# Shaping a nanobody interface against a diguanylate cyclase

The target, a diguanylate cyclase sequence from Gammaproteobacteria, is: MANKESHPLSLAVIDLDHFKQVNDNYGHPAGDLVLQRVVALCQRHIAQVGTLCRWGGEEFVVLLPHMTQQEAYQRMESIRAEIAMHASQPQVTVSIGVVQYQQNESLLHLFNRADQAMYTAKSEGRNKVVGL

The starting binder, a nanobody (VHH) of 121 residues, is: QVQLVESGGGLVQAGGSLRLSCAASGFTSEIIIMHWYRQAPGKEREWVAAILVVGSSTHYADSVKGRFTISRDNAKNTVYLQMNSLKPEDTAVYYCNVVAISPGIDIYEYWGQGTQVTVSS

The two are predicted to dock like this:
């Protein structure tokens, strides 16, 4: 558990935009390849600095120890941009929520804030990173 | 020494049930997420289910929703996978995975050795 005097800790939630449409239009094997591509891209950006965890069928959590909100945001924006600009079909984008651990915050509250930030990204047009 | 020990696998007829356990011991770090993964012969490891330890939020792969239930017992640091309505395509080695965080905010990932589940038709 991060504490008051300890190092920063940031968390991101990543969700693929319109992933159901990818499966519906191209079939599940194509959707699986898209997921594999997104995972590989995420891993290249974070393997030395954090941990990528599967959270759902199209949802991922990134744990970023020793990163401030600003550092985590910039890293997630790099991931978002690379995914959005990838030439492979089917093309996908991601919506990302990024938060930094706050003093006296529970881990549950931290995860919920990241989830809320990600849903804000979706409601504001998708294909974006929202920091709270 | 951190250990993850899976148990409860075995041979079962299609339509049957099994309950897997993963006992976690030796942790000095706080466990934050527990997963089940599976790997069938000749295939890549596939995510099955996750539980957030603090809030007990649960998530499932589409292929197992409605049939599998992940749960945990905090007092014993044990995660379970209740598998109902088993199908031959559920045949795999099932792995427990734990993500933990230390007081110094280092993140650790641990894997169990796996338990075989075989579903006969």
């Amino acid at each position: 558990m991060a504490n008051k005097e300890s190092h920063p800790l940031s968390l991101a939630v990543i969700d693929l935009d319109h992933f159901k449409q990818v499966n519906d239009n191209y079939g599940h094997p194509a959707g699986d390849l898209v997921l594999q591509r997104v995972v590989a891209l995420c891993q290249r950006h974070i393997a030395q600095v954090g941990t990528l965890c599967r959270w759902g069928g199209e949802e991922f959590v990134v744990l970023l120890p020793h990163m401030t909100q600003q550092e985590a945001y910039q890293r997630m924006e790099s991931i978002r941009a690379e995914i959005a600009m990838h030439a492979s079909q089917p093309q996908v984008t991601v919506s990302i929520g990024v938060v930094q651990y706050q003093q006296n915050e529970s881990l549950l509250h931290l995860f919920n804030r990241a989830d809320q930030a990600m849903y804000t990204a979706k409601s504001e047009g998708r294909n974006k990173v929202v920091g709270l | 020494q951190v250990q993850l020990v899976e148990s409860g696998g075995g041979l079962v007829q299609a339509g049957g049930s099994l309950r897997l356990s993963c006992a976690a011991s030796g942790f000095t770090s706080e466990i934050i997420i527990m997963h089940w993964y599976r790997q069938a012969p000749g295939k890549e490891r596939e995510w099955v289910a996750a539980i957030l330890v603090v809030g007990s939020s649960t998530h499932y792969a589409d292929s197992v929703k409605g049939r599998f239930t992940i749960s945990r017992d905090n007092a014993k640091n044990t995660v379970y996978l209740q598998m109902n309505s088993l199908k031959p395509e559920d045949t795999a080695v099932y792995y427990c995975n734990v993500v933990a965080i230390s007081p110094g905010i280092d993140i650790y990932e641990y894997w169990g050795q796996g338990t075989q589940v075989t579903v006969s038709s």

Numbering runs sequentially along each chain and follows no antibody scheme. The site combines strand residues of the target, including T51, C53, R54 and L63, with W55 in a loop and the helical residues L107, L108 and F111. The binder's CDR1 lies over the strands, CDR2 meets W55 and the helical patch, and CDR3 extends toward target H7, L9, P65 and H66.

Every structure and binding outcome described here comes from computation rather than experiment. Each round mutates the current lead, the best design so far, and is compared with it.

## The surface around target W55

In round 1, L52F lowers the predicted affinity relative to the starting design. Binder L52, in CDR2, rests against target W55 and F111. A rigid phenyl ring may fit less easily than leucine in these surroundings, but the variant cannot be placed reliably on the target, so this reading is tentative.

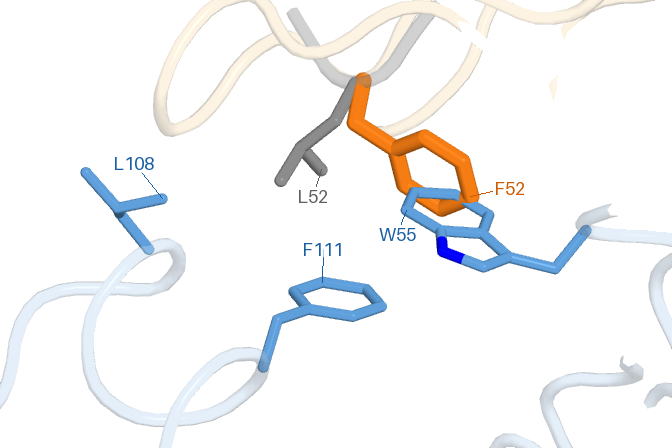
L52F is overlaid on the earlier design's pose, with the old side chain in gray, the new one in orange and target W55, L108 and F111 in blue. Throughout, dashed lines are the polar contacts of just the one model drawn; a bond that most other predictions lack is treated as absent in the text.

Judged against the current lead, H35Y in round 2 confers diminished predicted binding. Binder H35, in CDR1, forms a hydrogen bond to the backbone of target R54. The longer tyrosine probably cannot reproduce that geometry, although its own position is uncertain.

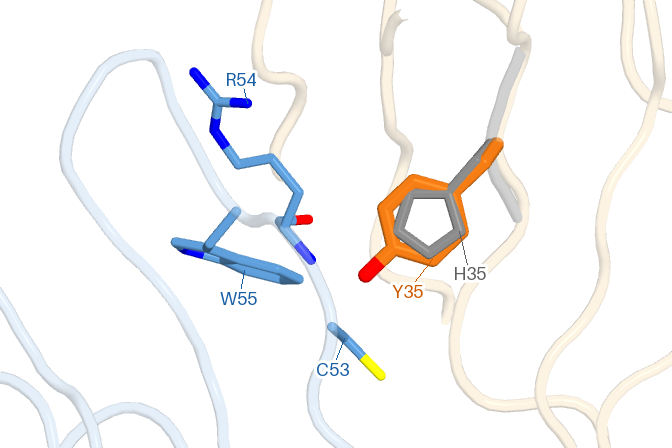
H35Y is overlaid on the earlier pose beside target C53, R54 and W55.

The L52F/P103M mutant of round 3 looks like a step backward in the predictions. It repeats the substitution next to target W55 and F111 and replaces a CDR3 proline that only grazes target M1. No dependable complex emerges, and since L52F is already unfavorable alone, the effect of the methionine is unclear.

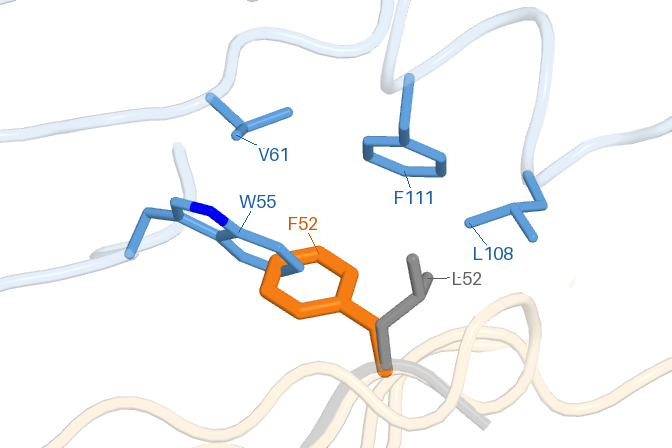
L52F from the double mutant is overlaid on the earlier pose with target W55, V61, L108 and F111.

## CDR3 and CDR1 across the strands and rim

In round 4, P103Y/I107Y makes the nanobody a poorer predicted binder than the current lead. While binder P103 is peripheral, its CDR3 neighbor I107 nestles against target T51, L63 and P65. Tyrosine may be too large or polar there, but the binding mode is unresolved and neither mutation is tested alone.

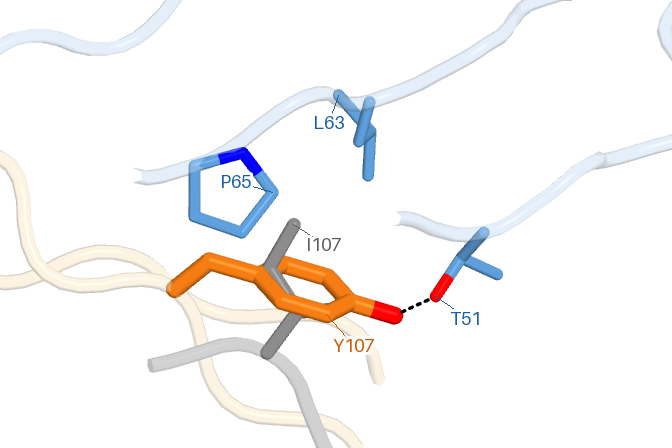
I107Y is shown with target T51, L63 and P65.

Following I101S in round 5, the complex shows impaired computed binding. Binder I101, in CDR3, only brushes target L9, and the serine variant has no trustworthy placement. So small a contact does not explain the loss, though isoleucine might help to shape the loop.

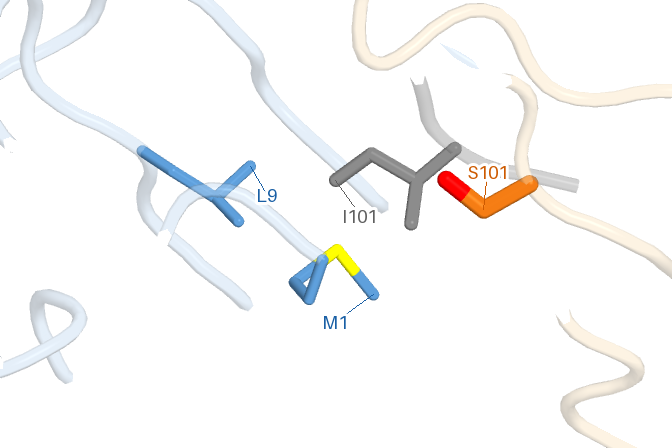
I101S is shown near target M1 and L9.

The E30W variant of round 6 is expected to bind more weakly than the current lead. Binder E30, in CDR1, makes marginal contact with target L107. A large hydrophobic ring could in principle cover that leucine, but the model settles on no clear arrangement, leaving the cause open.

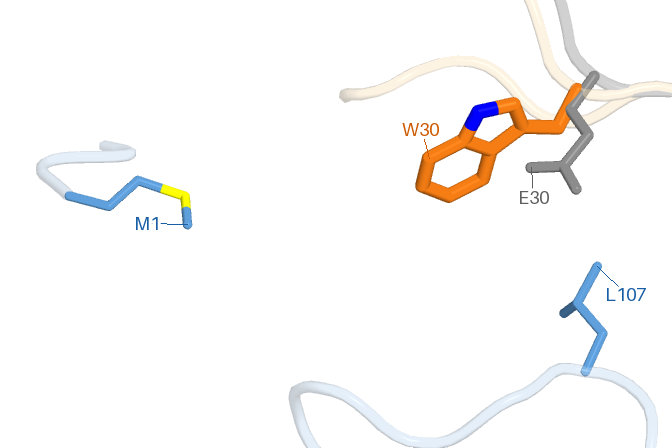
E30W is shown near target M1 and L107.

In round 7, modelled affinity decreases after I33W. Binder I33, in CDR1, sits against target C53 and W55 in the middle of the site. The mutant's orientation is uncertain, but an indole may simply exceed the available space. The starting design remains the current lead.

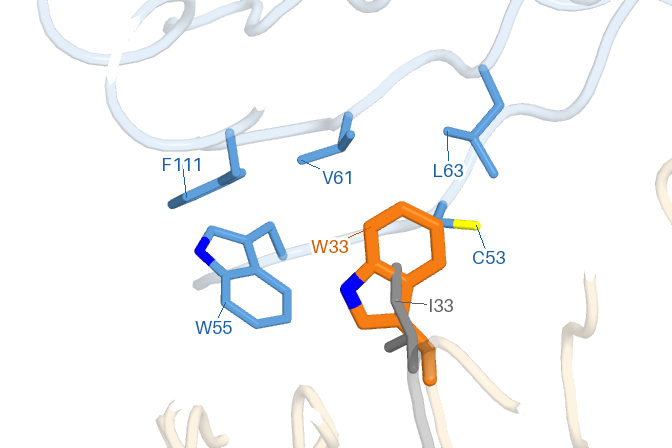
I33W is shown among target C53, W55, V61, L63 and F111.

## The helical patch and the adjoining strands

In round 8, V54A confers improved predicted binding and is carried forward. Binder V54, in CDR2, lies against target L107 and L108, whereas alanine scarcely reaches L108. Elsewhere, binder D106 gains a hydrogen bond to target H66. Because local contact shrinks, the benefit may come from letting the nanobody settle differently on the site.

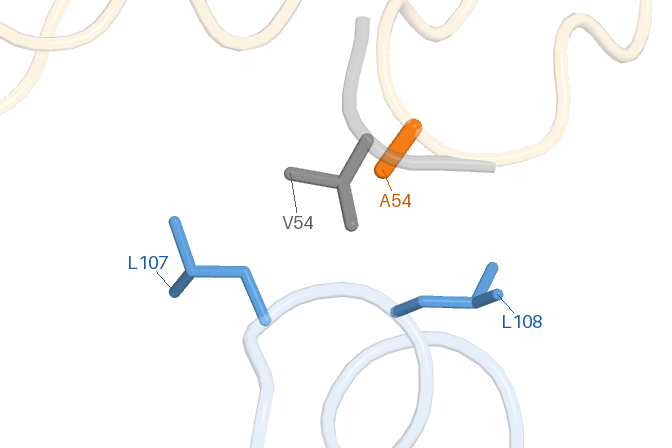
V54A is shown with target L107 and L108.

The I33F mutant of round 9 looks like an improvement in the model and becomes the current lead. Isoleucine at this stage touches target C53, W55 and F111; phenylalanine keeps the first two and reaches V61 in place of F111. Binder A54 now rests on target L108 and binder S57 on target W55, while binder I32 loses target L63. A phenyl ring plausibly fills a hydrophobic space that is too tight for tryptophan, although tryptophan was tested before V54A.

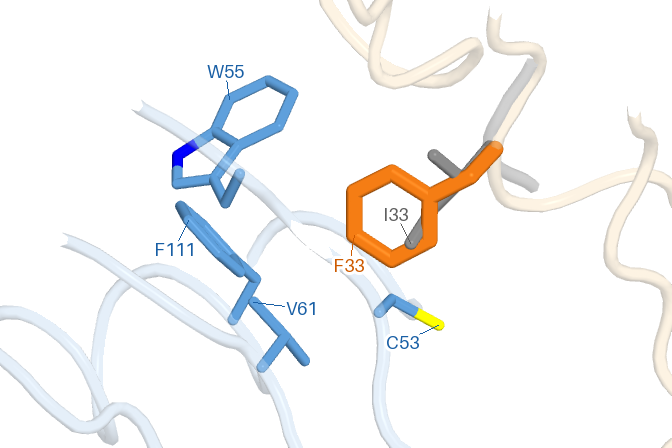
I33F is shown with target C53, W55, V61 and F111.

## The aliphatic contacts of CDR3

Relative to the current lead, I107L in round 10 makes the nanobody a far poorer predicted binder. Leucine retains target L63 and P65 but loses T51. Since the two side chains are isomers, the result points to shape, with the β-branch of isoleucine apparently suiting this surface.

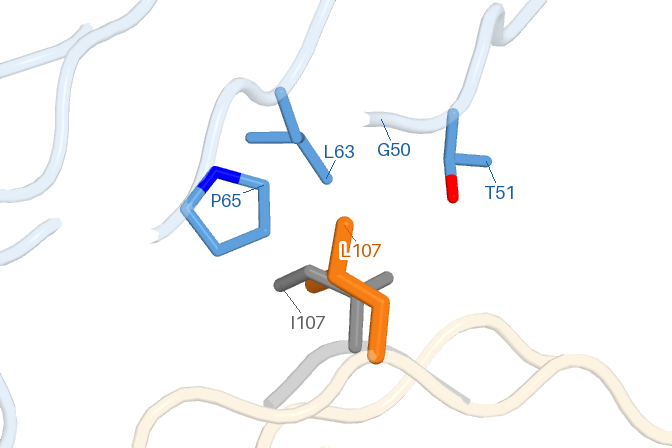
I107L is shown with target G50, T51, L63 and P65.

Following I105L in round 11, computed binding improves, and the mutation is kept. Binder I105 contacts target H7 and L9, whereas leucine contacts target L9 and Y101. Binder I101 also comes to rest on target L107. Branching farther from the backbone seems to help here, perhaps by bringing the methyl groups against the tyrosine ring. The same exchange can thus have opposite effects at nearby positions.

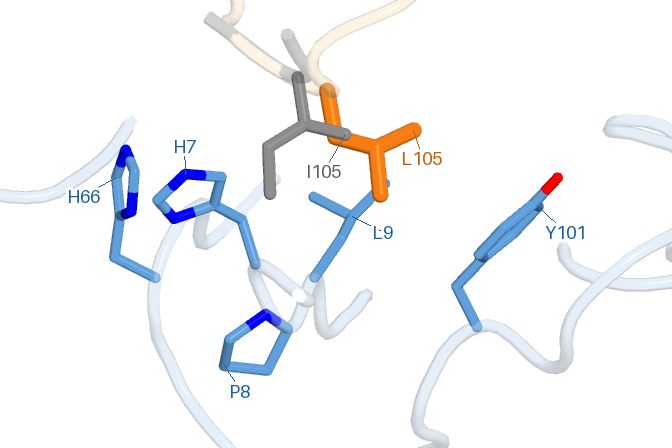
I105L is shown with target H7, P8, L9, H66 and Y101.

## The aromatic center

The I31P/L52F variant of round 12 is expected to bind more strongly than the current lead, and replaces it. Binder position 31, in CDR1, has no persistent target contact before or after. Binder F52 keeps target W55 and F111 and adds L108, while binder E30 loses target L107.

Since L52F alone is unfavorable in round 1, context evidently matters. The intervening mutations, including the nearby V54A, may make room for the ring, or proline may adjust CDR1. Neither member of the pair can be credited separately.

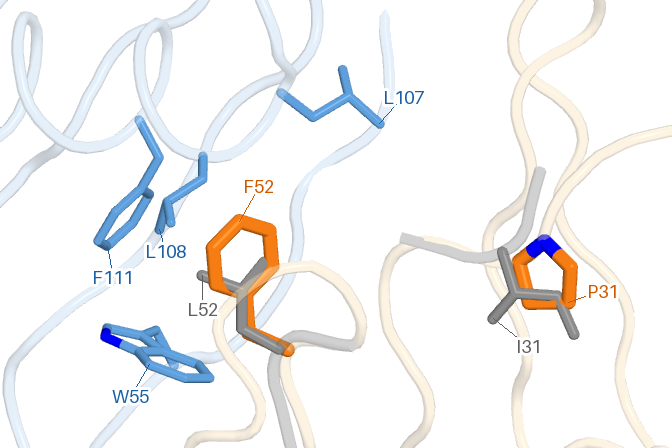
I31P/L52F is shown with target W55, L107, L108 and F111.

In round 13, predicted affinity falls sharply with F33Y. Tyrosine preserves the contacts with target C53, W55 and V61 and even adds L63, so lost packing is not the explanation. More likely, the hydroxyl crowds a nonpolar pocket or is buried without a hydrogen-bonding partner.

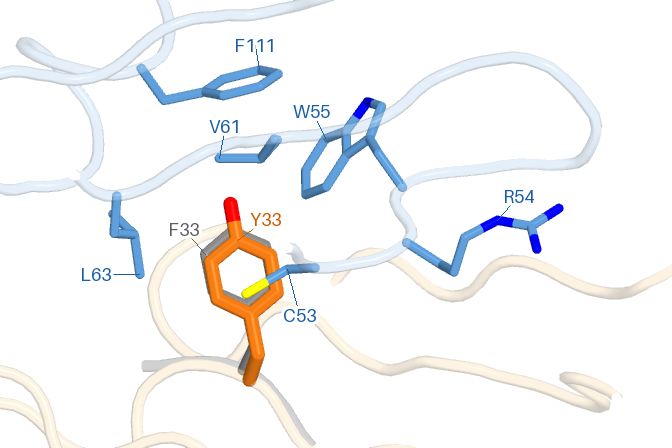
F33Y is shown among target C53, R54, W55, V61, L63 and F111.

## From the CDR3 tip to target R54

Judged against the current lead, L105D/D106Y in round 14 confers greatly diminished modelled binding. Binder position 105 trades its packing against target L9 and Y101 for a hydrogen bond to N3. Position 106 gives up a hydrogen bond, by now to target H7, and leans on H66 instead. Binder I101 also loses target L107. Putting a charge in place of a hydrophobic contact is probably costly, but the lost H7 bond may matter too.

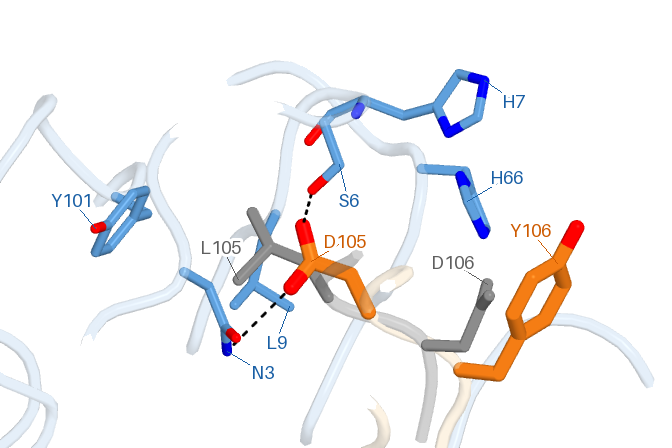
L105D/D106Y is shown with target N3, S6, H7, L9, H66 and Y101.

The F33I/I101V mutant of round 15 looks like a large step backward in predicted binding. Isoleucine at binder position 33 no longer reaches target V61, and the shorter valine at 101 hardly meets target L107. Both changes remove hydrophobic bulk, in keeping with rounds 9 and 5, but their shares of the loss are unknown.

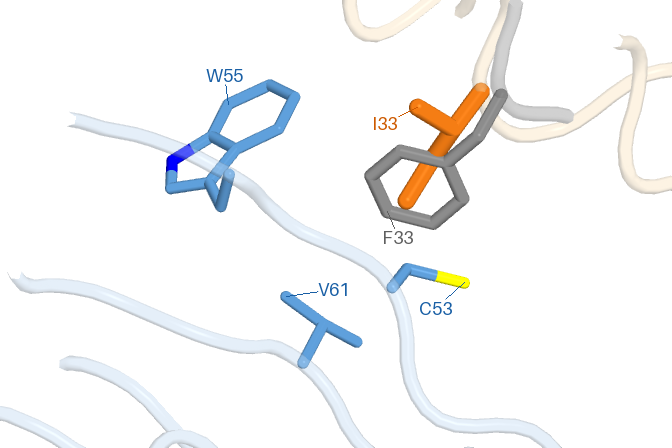
F33I is shown with target C53, W55 and V61.

In round 16, A50G leaves predicted binding about equivalent to that of the current lead and is not adopted. Binder A50, in CDR2, only skims target R54, and glycine makes no lasting contact. Binder I32 and F33 both gain contact with target F111 without a clear net benefit, and the methyl group appears dispensable.

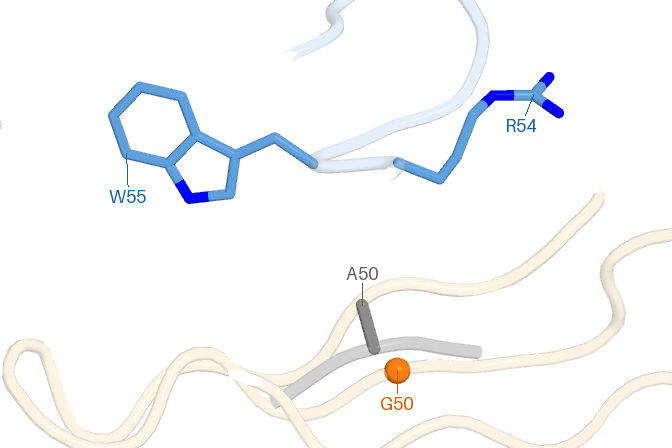
A50G is shown beside target R54 and W55.

## The resulting interface

The best design is that of round 12, which carries I31P/I33F/L52F/V54A/I105L. It is predicted to bind far better than the starting design, and its interface is modelled with confidence.

Its sequence is: QVQLVESGGGLVQAGGSLRLSCAASGFTSEPIFMHWYRQAPGKEREWVAAIFVAGSSTHYADSVKGRFTISRDNAKNTVYLQMNSLKPEDTAVYYCNVVAISPGLDIYEYWGQGTQVTVSS

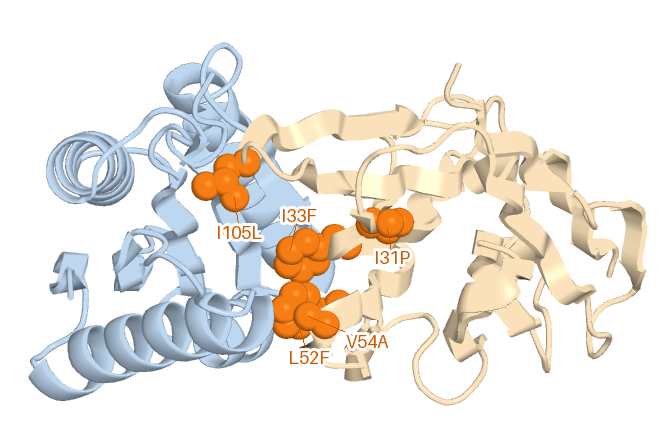
The final complex is shown with the target in pale blue, the binder in pale orange and the side chains that differ from the start as orange spheres.

The predictions favor a closely fitted hydrophobic center. Phenylalanine at binder position 33 covers target C53, W55 and V61, and a small alanine at 54 sits beside target L108. Phenylalanine at 52 bridges target W55, L108 and F111, but is favored only in the later design, where it arrives with P31. In CDR3, the preferred residues are aliphatic and specific in shape: isoleucine at 101 against target L107, leucine at 105 against target L9 and Y101, and isoleucine at 107 across target T51, L63 and P65. Hydrogen bonds complete the interface, linking binder H35 to the backbone of target R54, and binder D106 and the G104 backbone to target H7.

The predictions disfavor tyrosine or tryptophan at binder position 33, tryptophan at 30, tyrosine at 35, serine at 101 and leucine at 107, as well as the pairs P103Y/I107Y and L105D/D106Y. On this target, they reward nonpolar side chains of the appropriate shape more reliably than added bulk or added contacts.